Side-chain swaps in a minibinder against a cysteine-rich secretory protein family protein

The target is a cysteine-rich secretory protein family protein from Nitrobacteraceae.

Target sequence: MPSRPWRVRPTMAGAVSAYRKAHGLSAVKLDGRLSAAARKQAQAMAATGSISHSAGGSFSSRMAPLRRRGAAENIGAGFLTYAEMLKEWENSTGHRENLLLPAVRRIGVAFVDNPKSPYRKFWAMVLTD

Starting binder sequence: MNRKRRTYRLPATPEVHRRVREAFRALGPKANQVLGVSESPNGELYVKLRPNADPALRARVRAILER

Backbone model:
Amino acid sequence: MPSRPWRVRPTMAGAVSAYRKAHGLSAVKLDGRLSAAARKQAQAMAATGSISHSAGGSFSSRMAPLRRRGAAENIGAGFLTYAEMLKEWENSTGHRENLLLPAVRRIGVAFVDNPKSPYRKFWAMVLTD
Amino acid sequence: MNRKRRTYRLPATPEVHRRVREAFRALGPKANQVLGVSESPNGELYVKLRPNADPALRARVRAILER
């Protein structure tokens, strides 16, 4: 049984770019260093079993090595797919504001699944210039 | 009180975090099919009850969150 031979999985960067273009803003690129930062945050939340912007350390200390002019972060847990997580961030005022920051040009995104947590998947997105 | 409420915007206090964890634990393996949570940089928790989830399980979550 072919699982999905004809389906194209939208990338998170593609979906965020489409959302931003619909609001008159520039597209974004997926950035490996930002995704590594997002993964580290998601790993920290998964390890403690709790959702927190400080799970992997202070925001400023986590962002400093990236050497960007500005940064923002969205987090979540319990959502099952990239599409679902993004939709919920779009529908949450504070998270939507981060997606629509005019200066953002790059994102990183990751999740970590902890089957022993009732939350299961912990998600993080880092957004920068 | 909104008995059909699907989205909660709550302060990200320790008590609210405990209540959200309780809701996830109460549903056990089904929790991911019923709800998800995110935390804004401004210190709010957003809890979403999925519209396609079992209405009885959503009602259990509402009862926990609205205590």

Every structure and binding outcome here comes from a computed prediction, not a measurement.

1. The L35A swap is predicted to be inconsequential, so the starting design remains the current lead. Leucine and alanine alike only graze target Gly78 from the binder's second strand. Contacts shift elsewhere, with binder Asn32 losing its hydrogen bonds to the target backbone at no evident net cost.

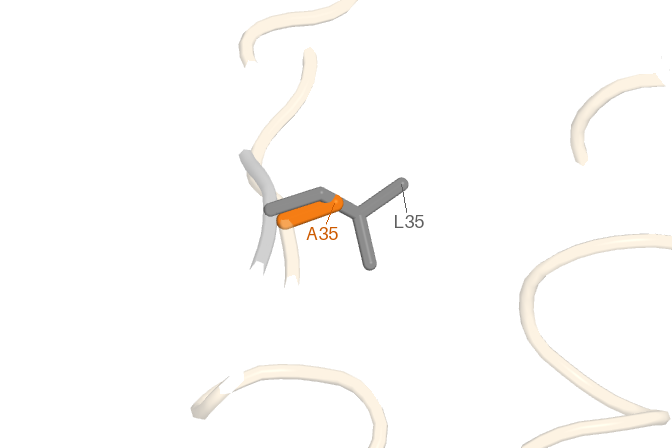
L35A, with the old side chain gray and the new one orange; target residues, blue when shown, are too distant to draw. In every panel, a dashed line is a polar contact in that particular model; the description keeps to bonds found in a majority of the models.

2. Against the current lead, F24W is predicted to make a poorer binder. Phe24, in the binder's first helix, rests against target Gly78, Pro118 and Tyr119. The mutant cannot be placed reliably, perhaps because tryptophan is too large for this patch.

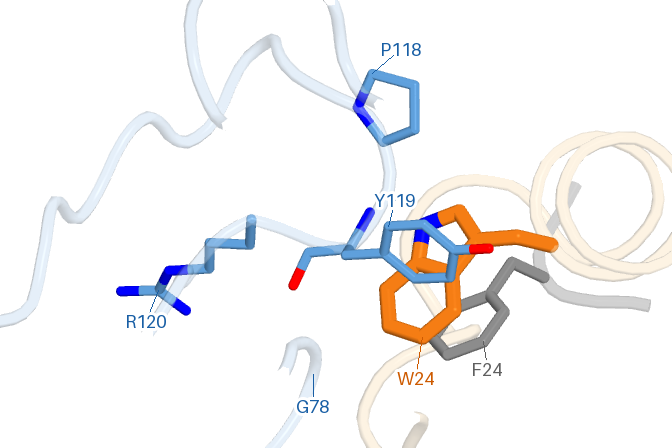
F24W beside target Gly78, Pro118, Tyr119 and Arg120.

3. Together, F24M, R25G and L45R render the binder less potent in prediction. Binder Phe24 and Arg25 both lean on target Pro118, while binder Leu45 skims target Ile51. Losing the aromatic ring may matter, but with no dependable complex the three effects cannot be separated.

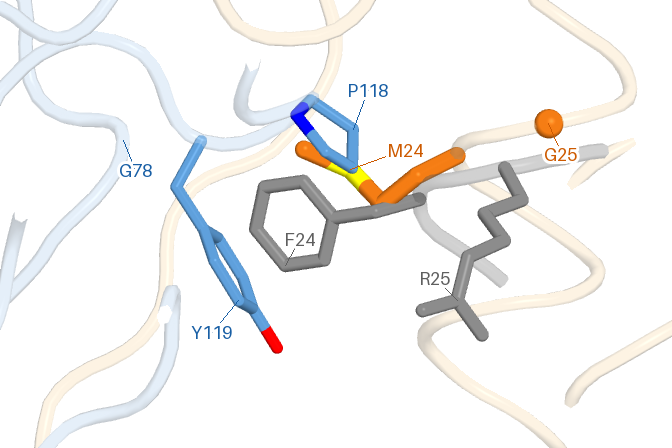
F24M and R25G near target Gly78, Pro118 and Tyr119.

4. In the modelled complex, N32L binds less favorably than the current lead. The binder's loop residue Asn32 hydrogen-bonds to the backbone of target Gly78 and Tyr119 and contacts target Leu80 and Arg120. Leucine is similar in size but nonpolar, which may explain why the mutant finds no convincing fit.

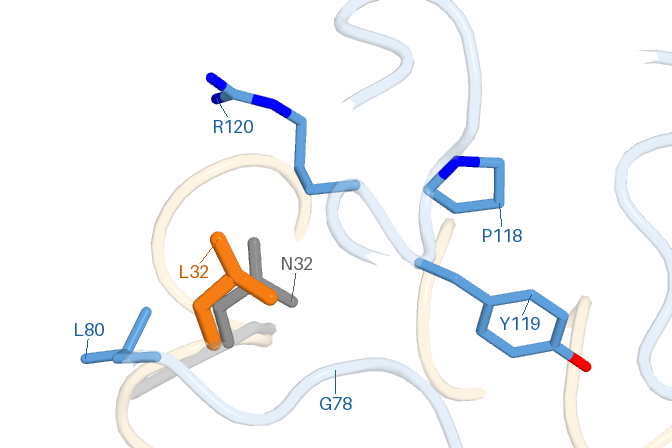
N32L among target Gly78, Leu80, Tyr119 and Arg120.

5. With R25V, A31L and Y46Q, predicted binding deteriorates. In the current lead, Arg25 and Ala31 border target Pro118, and Tyr46, on the third strand, lies against target Ser92 and His95. Glutamine lacks that flat ring, but the mutant's placement is uncertain and any of the swaps could be responsible.

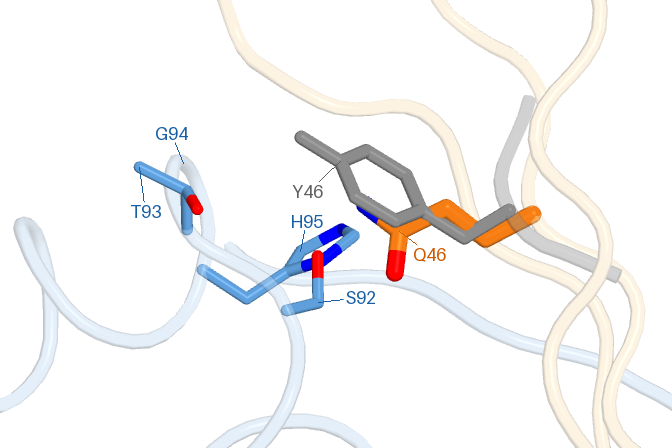
Y46Q laid onto the earlier design's pose, beside target Ser92 and His95.

6. The form carrying F24L and G36E is predicted to perform worse than the current lead, and it has no clear docking position. It removes the binder's Phe24 ring and replaces Gly36, which brushes target Ala77, Gly78 and Phe79. Glutamate might crowd these residues or be repelled by target Glu84 and Glu88.

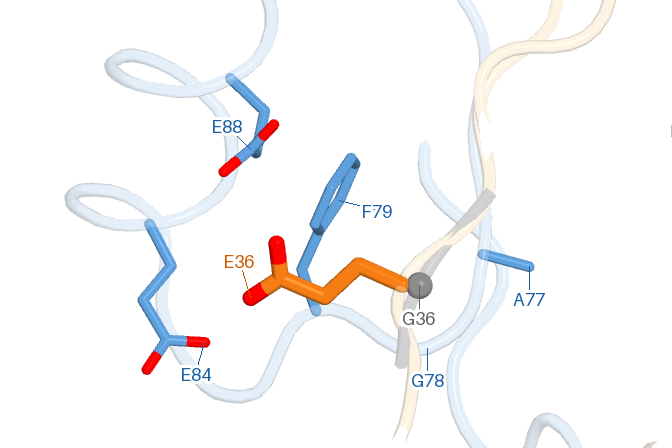
G36E near target Ala77, Gly78, Phe79, Glu84 and Glu88.

7. For V20P, R21K and P41H, the computed verdict is detrimental. Binder Val20 and Arg21 face target Tyr119, while the binder's loop residue Pro41 lightly touches target His53, Glu73 and Asn98. No reliable complex emerges. Proline lacks the backbone NH that helices use, so it may distort the first helix.

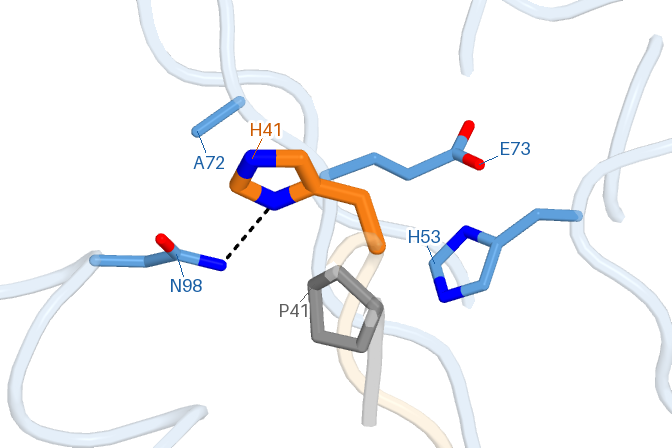
P41H near target His53, Glu73 and Asn98.

8. H17S is predicted to leave a poorer binder than the current lead, with no settled placement. Binder His17 only skims target Ile51 and Tyr119 from the first helix, so its contacts do not explain the loss.

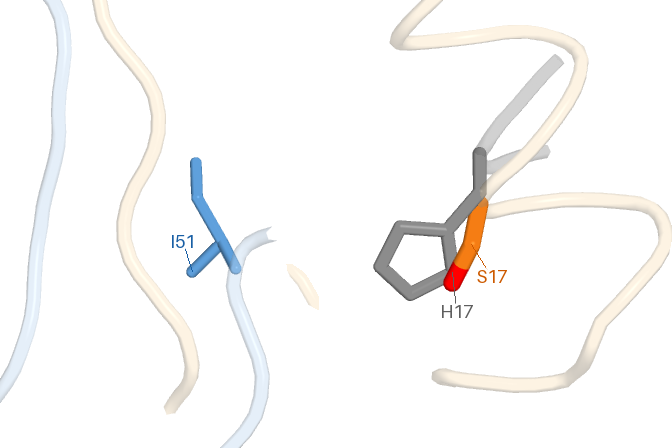
H17S beside target Ile51.

9. L35V renders the binder neither more nor less potent in prediction, and it is not kept. Valine grazes target Gly78 as leucine does, while binder Asn32 loses contact with target Arg120. Since alanine is also tolerated, hydrophobic bulk at position 35 seems to contribute little.

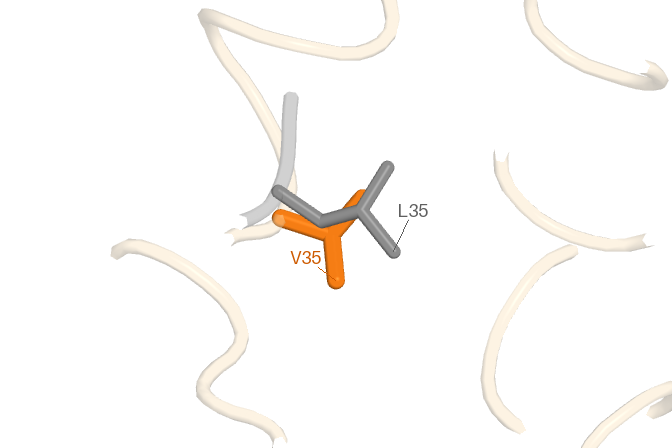
L35V, with no target residue near enough to draw.

10. In the modelled complex, N42T binds more favorably and becomes the current lead. Neither residue at this binder loop position steadily contacts the target. Elsewhere, binder Glu39 gains a hydrogen bond to the backbone of target His53, and binder Arg50 loses one to target Gly78. The benefit is presumably indirect, perhaps through loop shape.

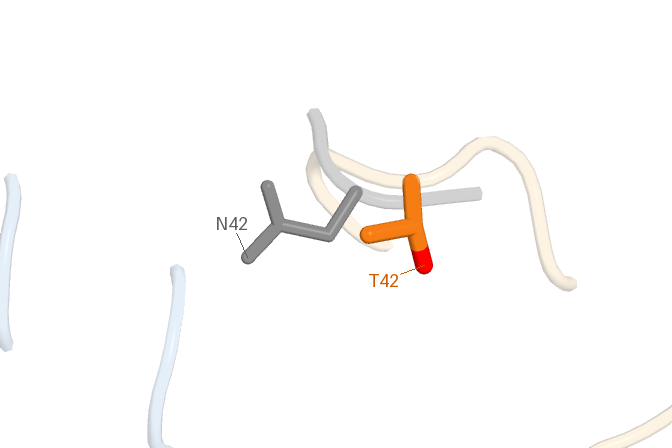
N42T, with no target residue within drawing distance.

11. With N32H and L35R, binding is expected to deteriorate. Histidine may not reproduce the hydrogen bonds from binder Asn32 to target Gly78 and Tyr119, and arginine puts a long, charged chain at a hydrophobic position. Without a trustworthy complex, either explanation remains possible.

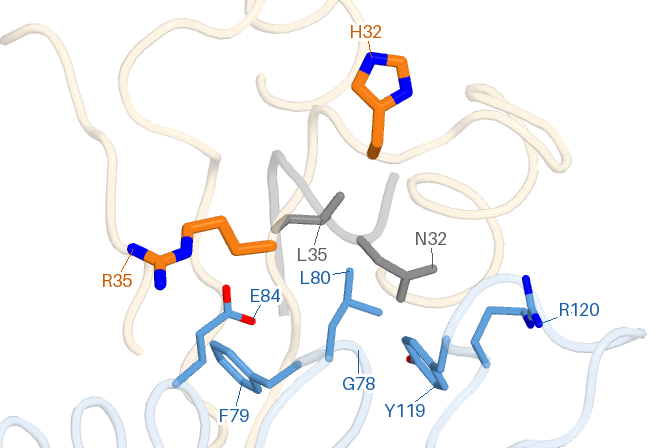
N32H and L35R near target Gly78, Leu80 and Tyr119.

12. The R21H form is predicted to perform better than the current lead and replaces it. Binder Arg21 presses on target Pro118 and Tyr119, whereas histidine only brushes target Gly49 and Tyr119. Binder Ala31 and Lys48 gain contacts with target Pro118 and Phe79, respectively, while binder Val20, Arg25 and Glu39 lose contacts. The shorter side chain may let the helix resettle, though this exchange does not clearly explain the gain.

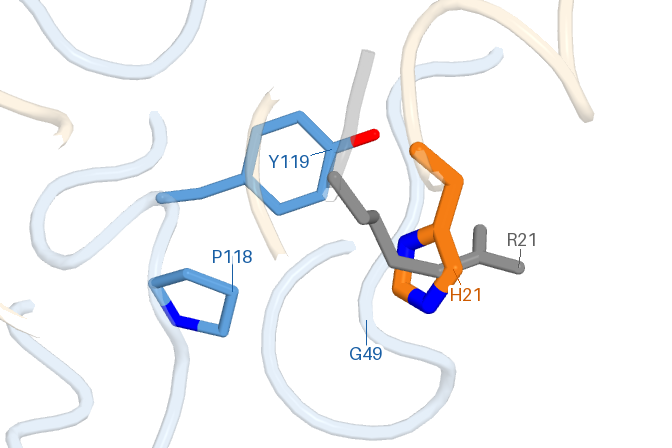
R21H beside target Gly49, Pro118 and Tyr119.

13. For G28F, Y46S and R50L, the computed verdict is strongly detrimental. In the binder, Phe28 reaches target Pro118 from a loop, and Ser46 trades packing against target Ser92 for a hydrogen bond to target Glu88. Leu50 cannot keep arginine's salt bridge to target Glu84 or its hydrogen bond to target Gly78. Binder Lys48 also loses its bridge to Glu88, so lost charge pairing plausibly outweighs the new contacts.

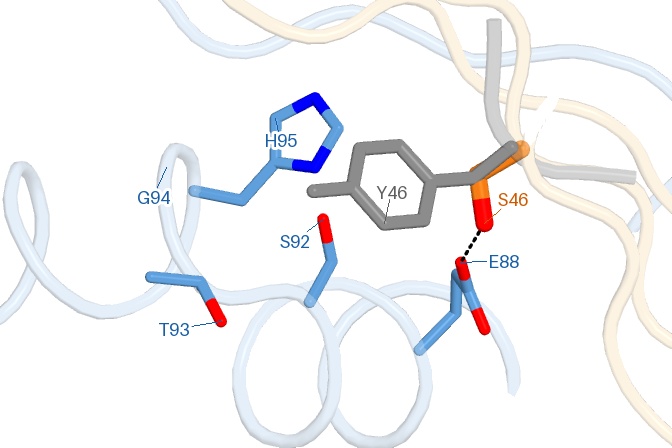
Y46S near target Glu88, Ser92 and His95.

14. Retried on the current lead, F24W is predicted to make a far poorer binder. Binder Phe24 still sits against target Pro118 and Tyr119, and tryptophan again yields no credible complex. Seeing this in two backgrounds suggests that ring size and shape matter here.

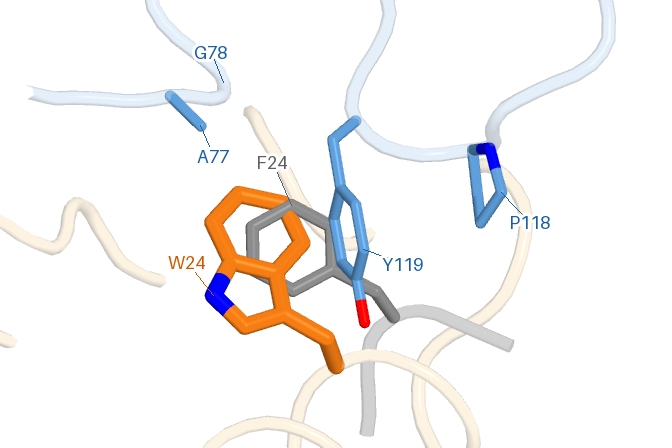
F24W beside target Ala77, Gly78, Pro118 and Tyr119.

15. R25H and G36A render the binder more potent in prediction, and both are kept. Binder His25 settles against target Pro118, which arginine only grazes in the preceding lead, and the methyl of binder Ala36 meets target Gly78 and Phe79. Binder Ser38 gains a hydrogen bond to target Trp89 and binder Glu39 pairs its backbone with target Ile75, though binder Lys48 leaves Phe79. The second strand appears better seated, but neither swap can take sole credit.

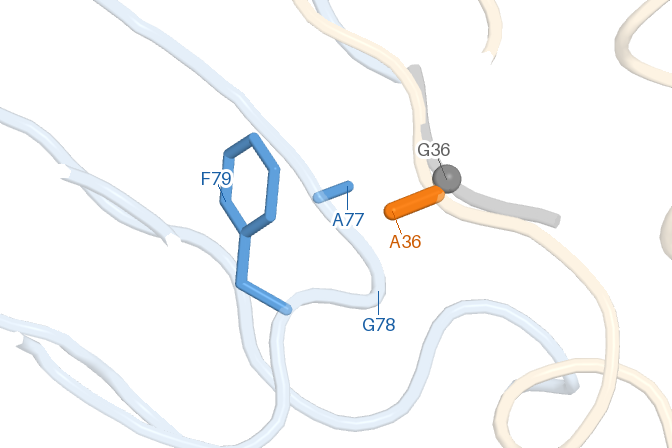
G36A beside target Ala77, Gly78 and Phe79.

16. When modelled, the mutant with S38R and S40M binds far less favorably than the current lead. Binder Ser38 hydrogen-bonds to target Trp89 and touches target His95, which also bonds to the backbone of binder Ser40. No reliable fit remains, probably because long side chains crowd this close approach.

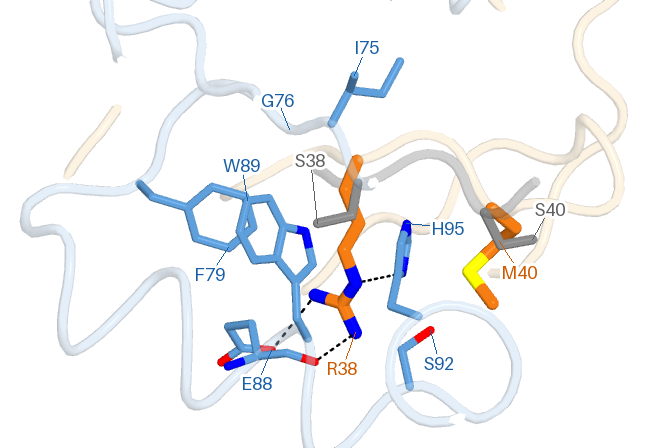
S38R and S40M near target Ile75, Trp89 and His95.

17. The form with P41H, Y46F and K48R is predicted to perform better than the current lead, and all three swaps are kept. Binder His41 only skims target His53. Binder Phe46 retains the packing against target Ser92 and His95, suggesting that the hydroxyl is dispensable, and binder Arg48 retains salt bridges to target Glu84 and Glu88. Such similar contacts leave the source of the gain unresolved.

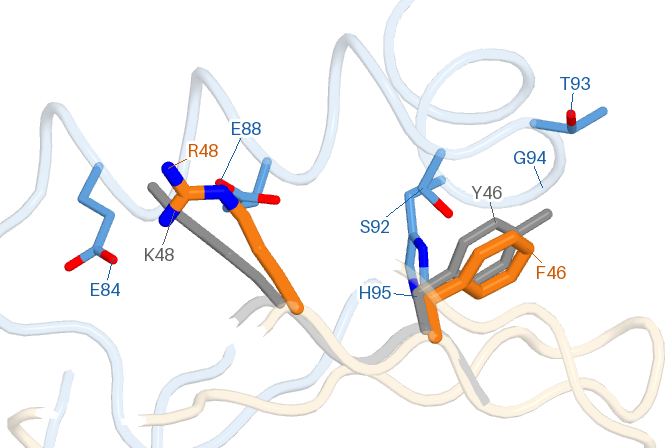
Y46F and K48R near target Glu84, Glu88, Ser92 and His95.

This last mutant is the best design, predicted to bind far better than the start. It carries R21H, R25H, G36A, P41H, N42T, Y46F and K48R.

Final binder sequence: MNRKRRTYRLPATPEVHRRVHEAFHALGPKANQVLAVSESHTGELFVRLRPNADPALRARVRAILER

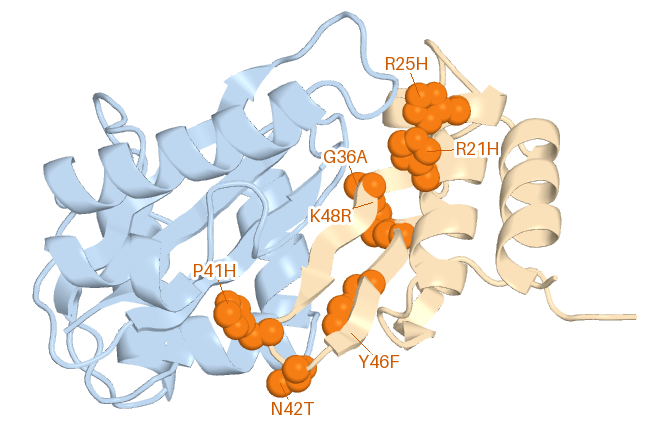
The final complex, with the target pale blue, the binder pale orange and side chains changed from the start as orange spheres.

The predictions favor a binder strand lying close along the target, with Val37 and Glu39 pairing backbones with target Ala77 and Ile75. Small side chains suit this strand: alanine at binder position 36, against target Gly78 and Phe79, and serines at 38 and 40, near target Trp89 and His95.

Around target Pro118 and Tyr119, they favor modest rings: binder Phe24, His25 and His21, the last hydrogen-bonding to Tyr119 in the final complex. Asparagine remains preferred at binder position 32, although it ends up contacting target Leu80 and Arg120 without its earlier hydrogen bonds. Target Ser92 and His95 suit an aromatic ring at binder position 46, and target Glu84 and Glu88 suit positive charges at binder positions 48 and 50.

Single swaps in the binder argue against tryptophan at 24, leucine at 32 and serine at 17. Combined swaps argue, less certainly, against long side chains at 36, 38 and 40, proline in the first helix, and giving up the salt bridges.